Mutating a minibinder against a HicB family antitoxin

The target is a type II toxin-antitoxin system HicB family antitoxin from Bacillota.

Target sequence: MDKYLFFAKFTVAEEGGYCISFPELEGCFSECDTIEEGMKNAKEVLELFLWGLEEDEEDIPNSMKPEDIELEKGEFLIPISVYMPIVREEMNNKTVNKNLTLPYWLNKEAMKHKINFSQILQEGLKEVLGITEKKRV

Starting binder: SLRERLLYRMQVLVRDLGRTPGMSEEELEEVYRRAEKEVREILAEFEEAGLDEDESDRREIERYARISRERLAEIREELEERRRRR

Computed backbone of the complex, before any changes:
């Protein structure tokens, strides 16, 4: 199975911000100060948990329908999608070489500024594919 | 990859700490003891591998550790409550 969608349940934390959990996935949780941070954190922990289940050859539960998830006052759901082929590749740290060509002037300027071509290409591809990148430099 | 394996071990730990309803006092104490040891071991491995030098990695592992300790504190409170009822 290559694509998943799970609903992250956001609960207001006493200290401010939110606690994040997944009803079907016990142990898959995070927290955040803002909703935007929470969406990023939720995706990261979900990707890790699904990867770990695959590595352990455990079944991944079906996601609950949002209407079946019980919510207390102030709680809400945010849908989080995962594309497992990219997660598997990132977790394995596998790389490949690609031969590329660039206009002479662009290559000259990029080299002058000491641009990391591999990093720029990876960031560009992830953006086009709609993939949330892990914070690794 | 070591980073991902260590972080996943933390997720599993928190999952196991949530599966305590119905356990005896003896079972809860054993879960508490083993989990406390496991948290220390994961953090030691993370530091030994140099993974805590990156701020993003350090924040991530600290988040899991804090949540694990919160779960442990809940178990400790349950154990103390049961002892008061004896």
């Amino acid at each position: 199975m290559d694509k998943y969608l799970f609903f992250a349940k956001f609960t207001v934390a006493e200290e401010g911000g939110y606690c994040i959990s997944f009803p079907e996935l016990e142990g898959c949780f995070s927290e955040c100060d803002t909703i935007e941070e929470g969406m990023k954190n939720a995706k990261e922990v979900l990707e890790l948990f699904l990867w770990g289940l695959e590595e352990d050859e455990e079944d991944i539960p079906n996601s609950m329908k949002p209407e079946d998830i019980e919510l207390e006052k102030g709680e809400f759901l945010i849908p989080i999608s995962v594309y497992m082929p990219i997660v598997r590749e990132e977790m394995n740290n596998k790389t490949v070489n690609k031969n590329l060509t660039l206009p002479y002037w662009l290559n000259k300027e990029a080299m002058k500024h000491k641009i990391n071509f591999s990093q720029i290409l990876q960031e560009g591809l992830k953006e086009v594919l709609g993939i949330t990148e892990k914070k690794r430099v | 990859s070591l980073r991902e394996r260590l972080l996943y071990r933390m997720q599993v730990l928190v999952r196991d700490l949530g599966r305590t309803p119905g356990m005896s006092e003896e079972e809860l104490e054993e879960v508490y003891r083993r989990a406390e040891k496991e948290v220390r071991e994961i953090l030691a491995e993370f530091e030994e591998a140099g993974l805590d030098e990156d701020e993003s990695d350090r924040r991530e592992i600290e988040r899991y550790a804090r949540i694990s300790r919160e779960r442990l504190a809940e178990i400790r409170e349950e154990l103390e409550e049961r002892r008061r009822r004896r």

All structures and changes in binding described here come from computation, not from experiment.

1. The variant p.Ser1Ala/p.Gln11Asp ranks far worse than the parent (the best design so far, here the starting binder). In the parent, Ser1 only grazes the target, while Gln11, in helix 1, hydrogen-bonds to the backbone of target Val45 and rests against Leu48 and Phe49. The variant cannot be placed reliably on the target. A short, charged aspartate probably suits this hydrophobic patch poorly. Both mutations are dropped.

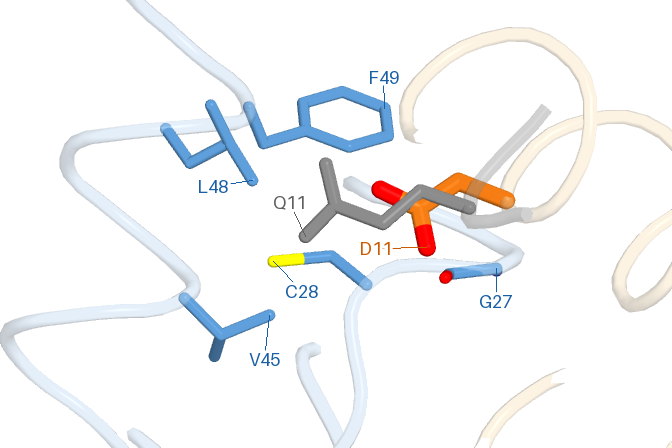
The p.Gln11Asp site, with the old side chain in gray, the new one in orange and target residues, including Val45, Leu48 and Phe49, in blue. In every panel, a dashed line is a polar contact in that particular model; the description keeps to bonds found in a majority of the models.

2. With p.Glu4Trp/p.Leu7Val, the binder ranks worse, and the parent stays. Trp4 keeps the glutamate's contacts with target Leu48 and Met91 but misses Trp51, while the smaller Val7 still reaches Leu48. Binder Arg71 gains a salt bridge to target Glu26 as Arg19 loses one, and binder Tyr8 leaves target Phe49. The bulky tryptophan seems to add no useful packing, though either mutation could be responsible.

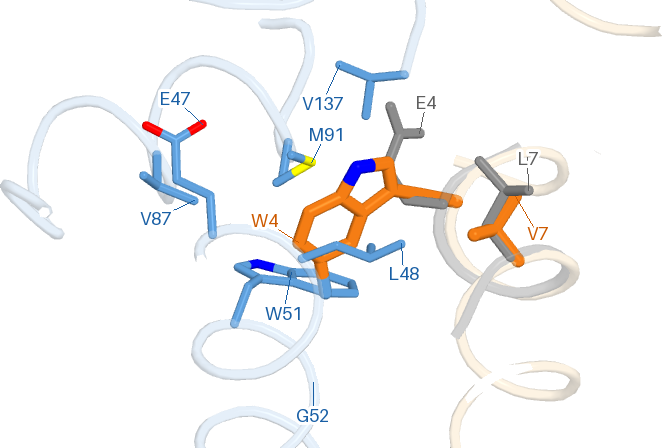
The p.Glu4Trp/p.Leu7Val sites beside target Leu48, Trp51 and Met91.

3. The pair p.Ser56Thr/p.Glu60Ile gives a better predicted binder and becomes the parent. In helix 3, Glu60 sat near the like charge of target Glu44, and Ser56 had no lasting partner. Now Ile60 lies against the target strand at Ser30 and Glu31, and Thr56 also meets Glu31. The binder shifts: its Arg3 and Glu4 form salt bridges with target Glu44 and Lys94, and its Arg15 reaches Phe49, while Glu4 leaves Trp51 and Met91 and Tyr8 leaves Phe49. Trading charge repulsion for packing plausibly explains the gain.

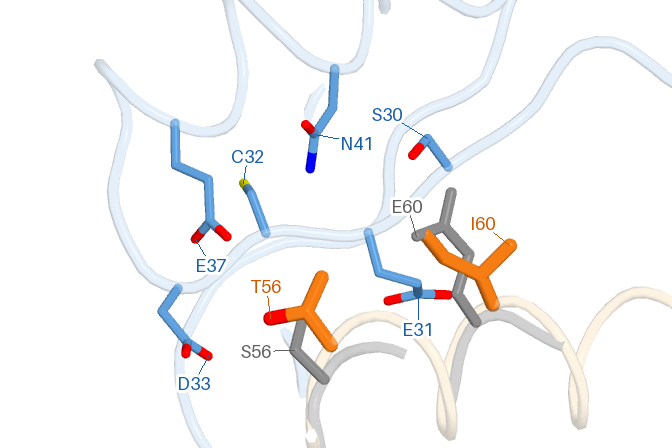
The p.Ser56Thr/p.Glu60Ile sites near target Ser30, Glu31 and Glu37, with the old binder laid onto the new pose.

4. The variant p.Glu4Leu/p.Arg71Lys ranks higher and is carried forward. Binder position 4 gives up its salt bridge to target Lys94, and the leucine settles against Glu44. In helix 3, Lys71 keeps the arginine's salt bridge to target Glu26, though not its packing. Shedding another negative charge may help against this acidic surface, but the two mutations are not tested separately.

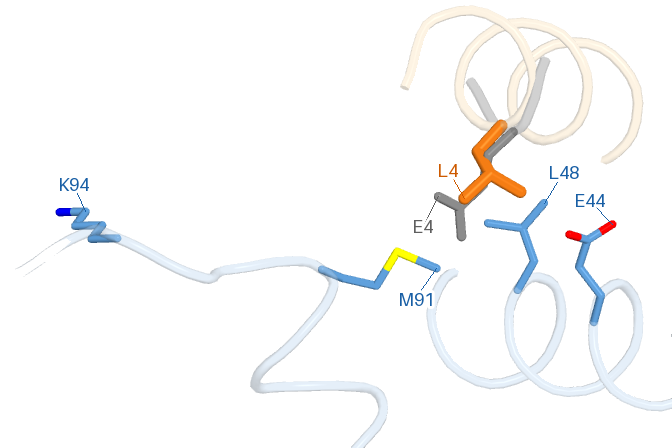
The p.Glu4Leu site with target Glu44, Leu48, Met91 and Lys94.

5. Introducing p.Thr56Asp/p.Asp57Asn makes a far poorer predicted binder, so neither mutation is kept. Thr56 leaned on target Glu31, whereas Asp56 sits near the like charge of Glu37. Position 57 loses only a glancing contact with target Lys134. Binder Arg63 gains packing with Glu31, but Ile60 comes off the strand and Gln11 loses a hydrogen bond to the backbone of target Phe49. Repulsion at position 56 is the likelier cause.

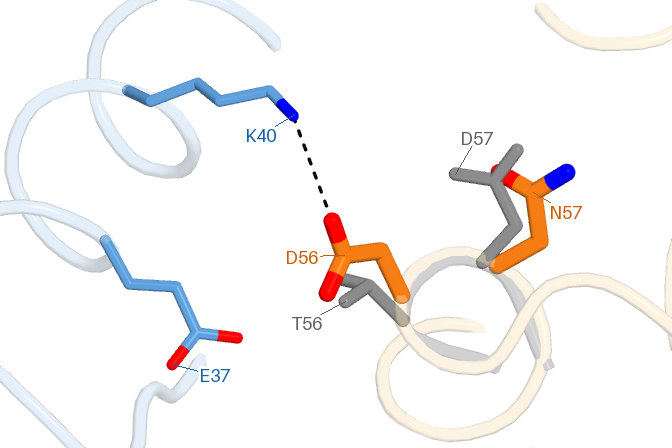
The p.Thr56Asp/p.Asp57Asn sites near target Glu37 and Lys40, with the old binder laid onto the new pose.

6. The combination p.Leu4Phe/p.Tyr8Val/p.Ile60Leu/p.Lys71Arg ranks far lower and is set aside. The parent's Tyr8 covers target Leu48, Trp51 and Gly52, while its Leu4, Ile60 and Lys71 engage Glu44, the strand and Glu26. No dependable binding mode emerges for the variant. Valine is probably too small to replace a ring lying over a glycine, where the target helix leaves room, but the other mutations may contribute.

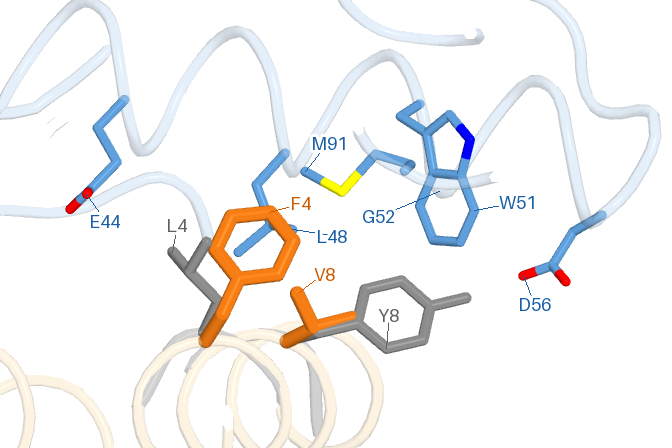
The p.Leu4Phe/p.Tyr8Val sites by target Glu44, Leu48, Trp51 and Gly52, with the variant laid onto the parent's pose.

7. The variant p.Leu4Ile/p.Gln11Met/p.Asp57Gly/p.Lys71Leu also ranks far worse, leaving the parent in place. Its position on the target is uncertain, so only the old contacts offer clues. Methionine is close to glutamine in size but lacks the amide that bonds to the backbone of target Val45 and Phe49. Leucine cannot form Lys71's salt bridge to target Glu26, and glycine at 57 may weaken helix 3. The cost cannot be assigned to one mutation.

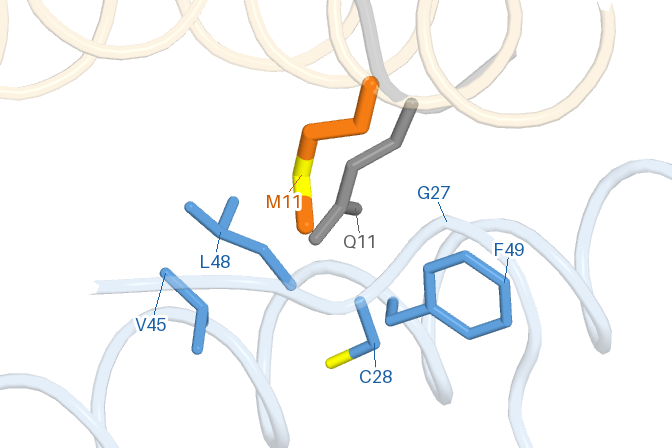
The p.Gln11Met site among target Val45, Leu48 and Phe49.

8. A far poorer predicted binder results from p.Arg19Asn/p.Arg59His, which is discarded. Arg19 paired with target Glu58, and Asn19 finds no stable partner. Arg59 ran along target Glu31, hydrogen-bonded to the Cys32 backbone and paired with Asp33, whereas His59 merely brushes Glu15 and Glu31. Binder Arg63 also loses its bonds to target Ile20 and Glu31. Shorter, largely neutral side chains appear unable to replace arginine's reach and charge.

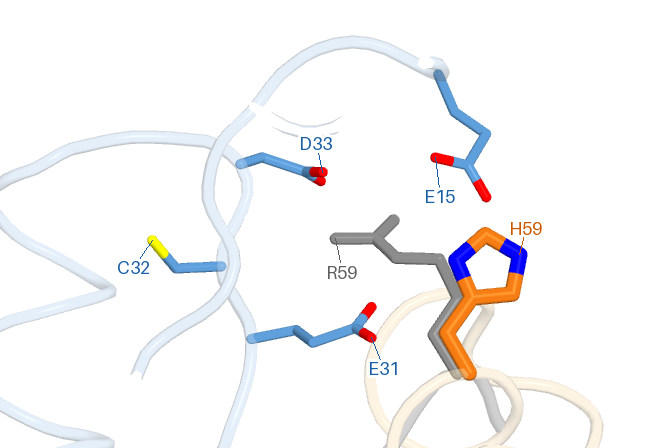
The p.Arg59His site facing target Glu15, Glu31, Cys32 and Asp33.

9. With p.Ile60Val/p.Lys71Glu, the design ranks lower, and the parent is retained. Val60 still meets target Ser30 and Glu31, but Glu71 turns a salt bridge with target Glu26 into a pairing of like charges. Binder Thr56 and Arg59 stop packing against Glu31, although Arg59 gains a salt bridge to it, and Arg63 loses its bond to the target's Ile20 backbone. The charge reversal is the clearer liability, though the smaller valine may also loosen helix 3.

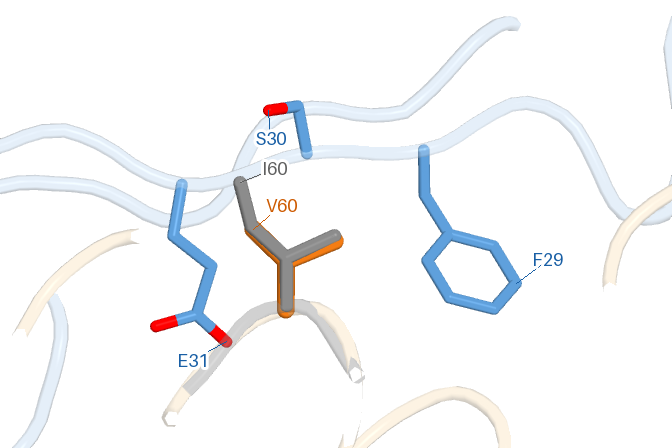
The p.Ile60Val site over target Phe29, Ser30 and Glu31.

10. The variant p.Gln11Tyr/p.Ile67Leu ranks far below the parent and is not kept. It yields no trustworthy model of the complex. Ile67, in helix 3, rested on target Phe29, and leucine changes its shape while keeping its chemistry. Tyrosine is the more drastic mutation, since a rigid ring is unlikely to reproduce Gln11's hydrogen bonds to the backbone of the target helix.

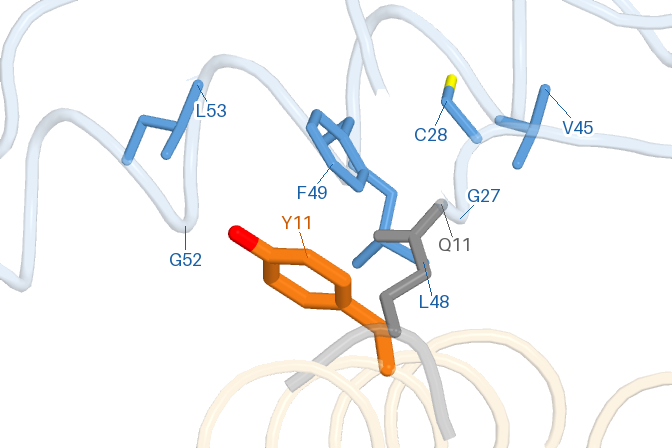
The p.Gln11Tyr site with target Val45, Leu48, Phe49 and Leu53.

11. Combining p.Tyr8Met/p.Gln11Phe/p.Asp57Glu/p.Lys71Thr gives a much poorer predicted binder, and the parent stands. The docking is again unresolved. The mutations remove the ring that covers target Leu48, Trp51 and Gly52, the amide that bonds to Val45 and Phe49, and the charge that pairs with Glu26. Hydrophobic side chains at binder positions 8 and 11 seem insufficient in themselves, although these losses cannot be separated.

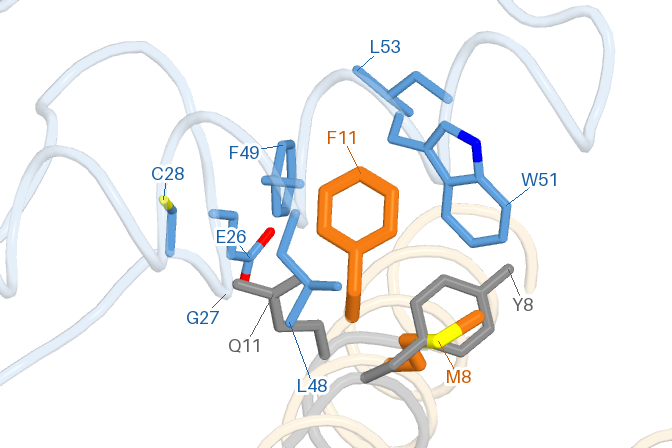
The p.Tyr8Met/p.Gln11Phe sites near target Leu48, Phe49 and Trp51, with the variant laid onto the parent's pose.

12. The pair p.Arg59Ser/p.Arg63Glu ranks worse and is dropped. Ser59 hydrogen-bonds to target Glu31 but gives up the arginine's links to Cys32 and Asp33. Arg63 bonded to the backbone of target Ile20 and Ser30, paired with Glu31 and lay against Phe29, and Glu63 keeps only that last contact. Exposed backbone oxygens and acidic side chains likely favor long, positively charged hydrogen-bond donors here.

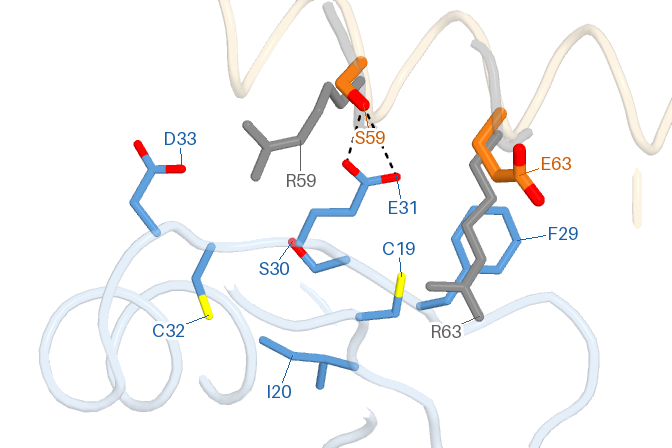
The p.Arg59Ser/p.Arg63Glu sites along target Ile20, Phe29, Ser30, Glu31, Cys32 and Asp33.

13. The variant p.Thr56Asp/p.Lys71His ranks far lower, so the parent is unchanged. Asp56 again trades contact with target Glu31 for a place near Glu37, and His71 only skims Glu26, with no salt bridge. Binder Arg59 and Arg63 lose backbone bonds to target Cys32 and Ile20, and Ile60 leaves Glu31. Seeing helix 3 loosen with Asp56 in different company strengthens the case for repulsion.

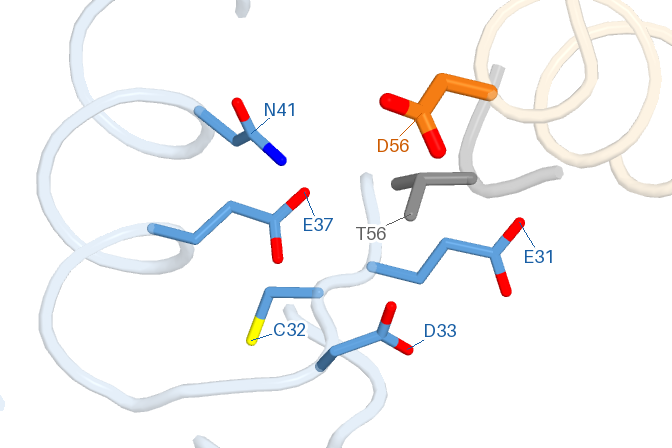
The p.Thr56Asp site beside target Glu31, Asp33 and Glu37.

14. With p.Arg5Phe/p.Gly18Ser/p.Asp52Pro/p.Ile67Val, the binder ranks better and becomes the parent. Two helix 1 positions that lacked steady partners now have them: Phe5 lies against target Met91, and Ser18 touches and hydrogen-bonds to Glu26. Val67 keeps the contact with target Phe29, while loop position 52 stays off the interface. Binder Tyr8 also gains a hydrogen bond to target Asp56. An aromatic ring suits methionine and a hydroxyl suits a carboxylate, so both may help, but neither is tested alone.

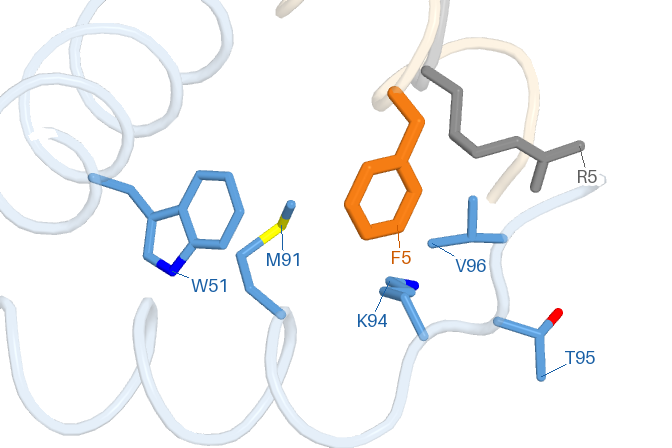
The p.Arg5Phe site with target Trp51, Met91 and Lys94.

15. The variant p.Phe5Ile/p.Arg63Ser is a far poorer predicted binder and is not carried forward. Ile5 meets target Lys94 instead of Met91. Ser63 makes only faint contact with target Phe29 and Glu31, losing the arginine's salt bridge and backbone bonds. Binder Tyr8 loses its bond to target Asp56, and binder Thr56 leaves Glu31. Serine is probably too short to hold the strands, and the lost ring may add to the cost.

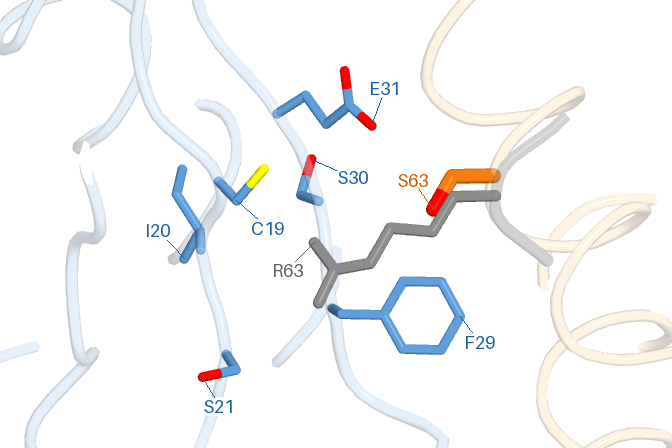
The p.Arg63Ser site opposite target Ile20, Phe29, Ser30 and Glu31.

16. Making p.Phe5Ile/p.Gln11Ala leaves the design ranking far worse, and the parent remains. Ile5 has no consistent partner in place of target Met91. Ala11 scarcely reaches target Gly27 and Phe49 and cannot make the glutamine's hydrogen bonds. Binder Leu7, Tyr8 and Thr56 lose contacts with target Leu48, Asp56 and Glu31, respectively. Losses in both helices suggest that Gln11 helps seat the whole binder, though Ile5 may share the blame.

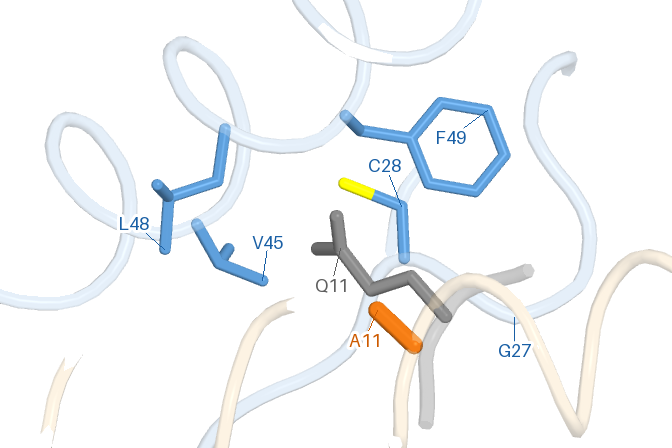
The p.Gln11Ala site near target Gly27, Val45, Leu48 and Phe49.

17. The pair p.Arg3Phe/p.Ile60Leu ranks much lower and is discarded. Phe3 forfeits the salt bridge to target Glu44 and gains nothing lasting, and neighboring Leu4 leaves Glu44 too. Leu60 retains target Ser30 but not Glu31, while binder Arg59 and Arg63 lose backbone bonds to Cys32 and Ile20. Both the missing charge and leucine's different branching could contribute.

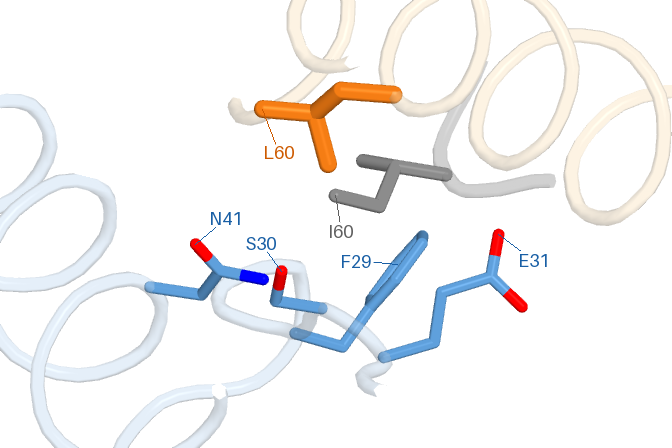
The p.Ile60Leu site with target Phe29, Ser30, Glu31 and Asn41.

18. The variant p.Leu7Phe/p.Val14Leu ranks worse, so the parent is kept. Leu7 sat against target Leu48, which Phe7 hardly contacts. Leu14 keeps the valine's contact with target Gly27 and adds Phe29, but binder Tyr64 loses its packing against Gly27. The larger side chains may fit less well, with Leu14 perhaps crowding the tyrosine.

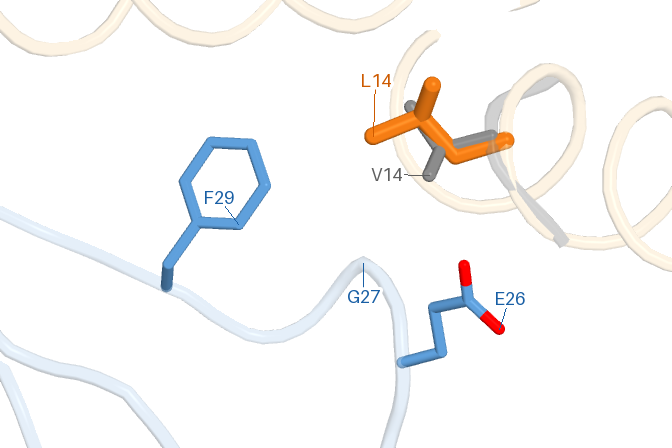
The p.Val14Leu site beside target Glu26, Gly27 and Phe29.

The best design overall is variant 14, which also carries the mutations of variants 3 and 4. It ranks far better than the starting binder, and its interface is predicted with confidence.

Final binder: SLRLFLLYRMQVLVRDLSRTPGMSEEELEEVYRRAEKEVREILAEFEEAGLPEDETDRRIIERYARVSREKLAEIREELEERRRRR

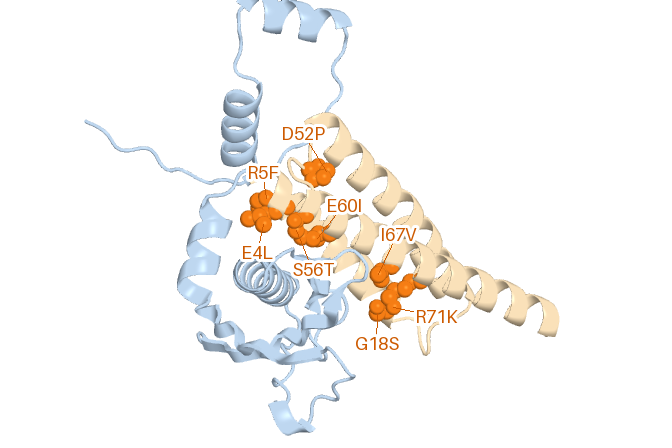
The whole final complex, with the target in pale blue, the binder in pale orange and side chains that differ from the start as orange spheres.

The predictions favor a binder that covers the target's hydrophobic patches and meets the surrounding acids with positive charge. Because mutations always come in groups, each preference is an inference.

In binder helix 1, glutamine is favored at 11, where it combines packing with hydrogen bonds to the backbone of target Val45 and Phe49. Every variant replacing it ranks far worse. Tyr8 supplies a ring over target Leu48, Trp51 and Gly52 and a hydroxyl for Asp56. Leucine suits positions 4 and 7, phenylalanine 5, valine 14 and serine 18. Arg3 pairs with target Glu44, and Arg15 and Arg19 with the acids at Asp56 and Glu58.

In binder helix 3, the predictions favor arginines at 59 and 63 to hold the backbone and acids of the target strands, supported by Thr56 and Ile60. Tyr64 and Val67 cover target Phe29, and a positive charge at 71 pairs with Glu26. The changes to avoid are acidic side chains at binder positions 56, 60, 63 and 71, shorter replacements for the interface arginines, and added bulk at 4, 7 or 14.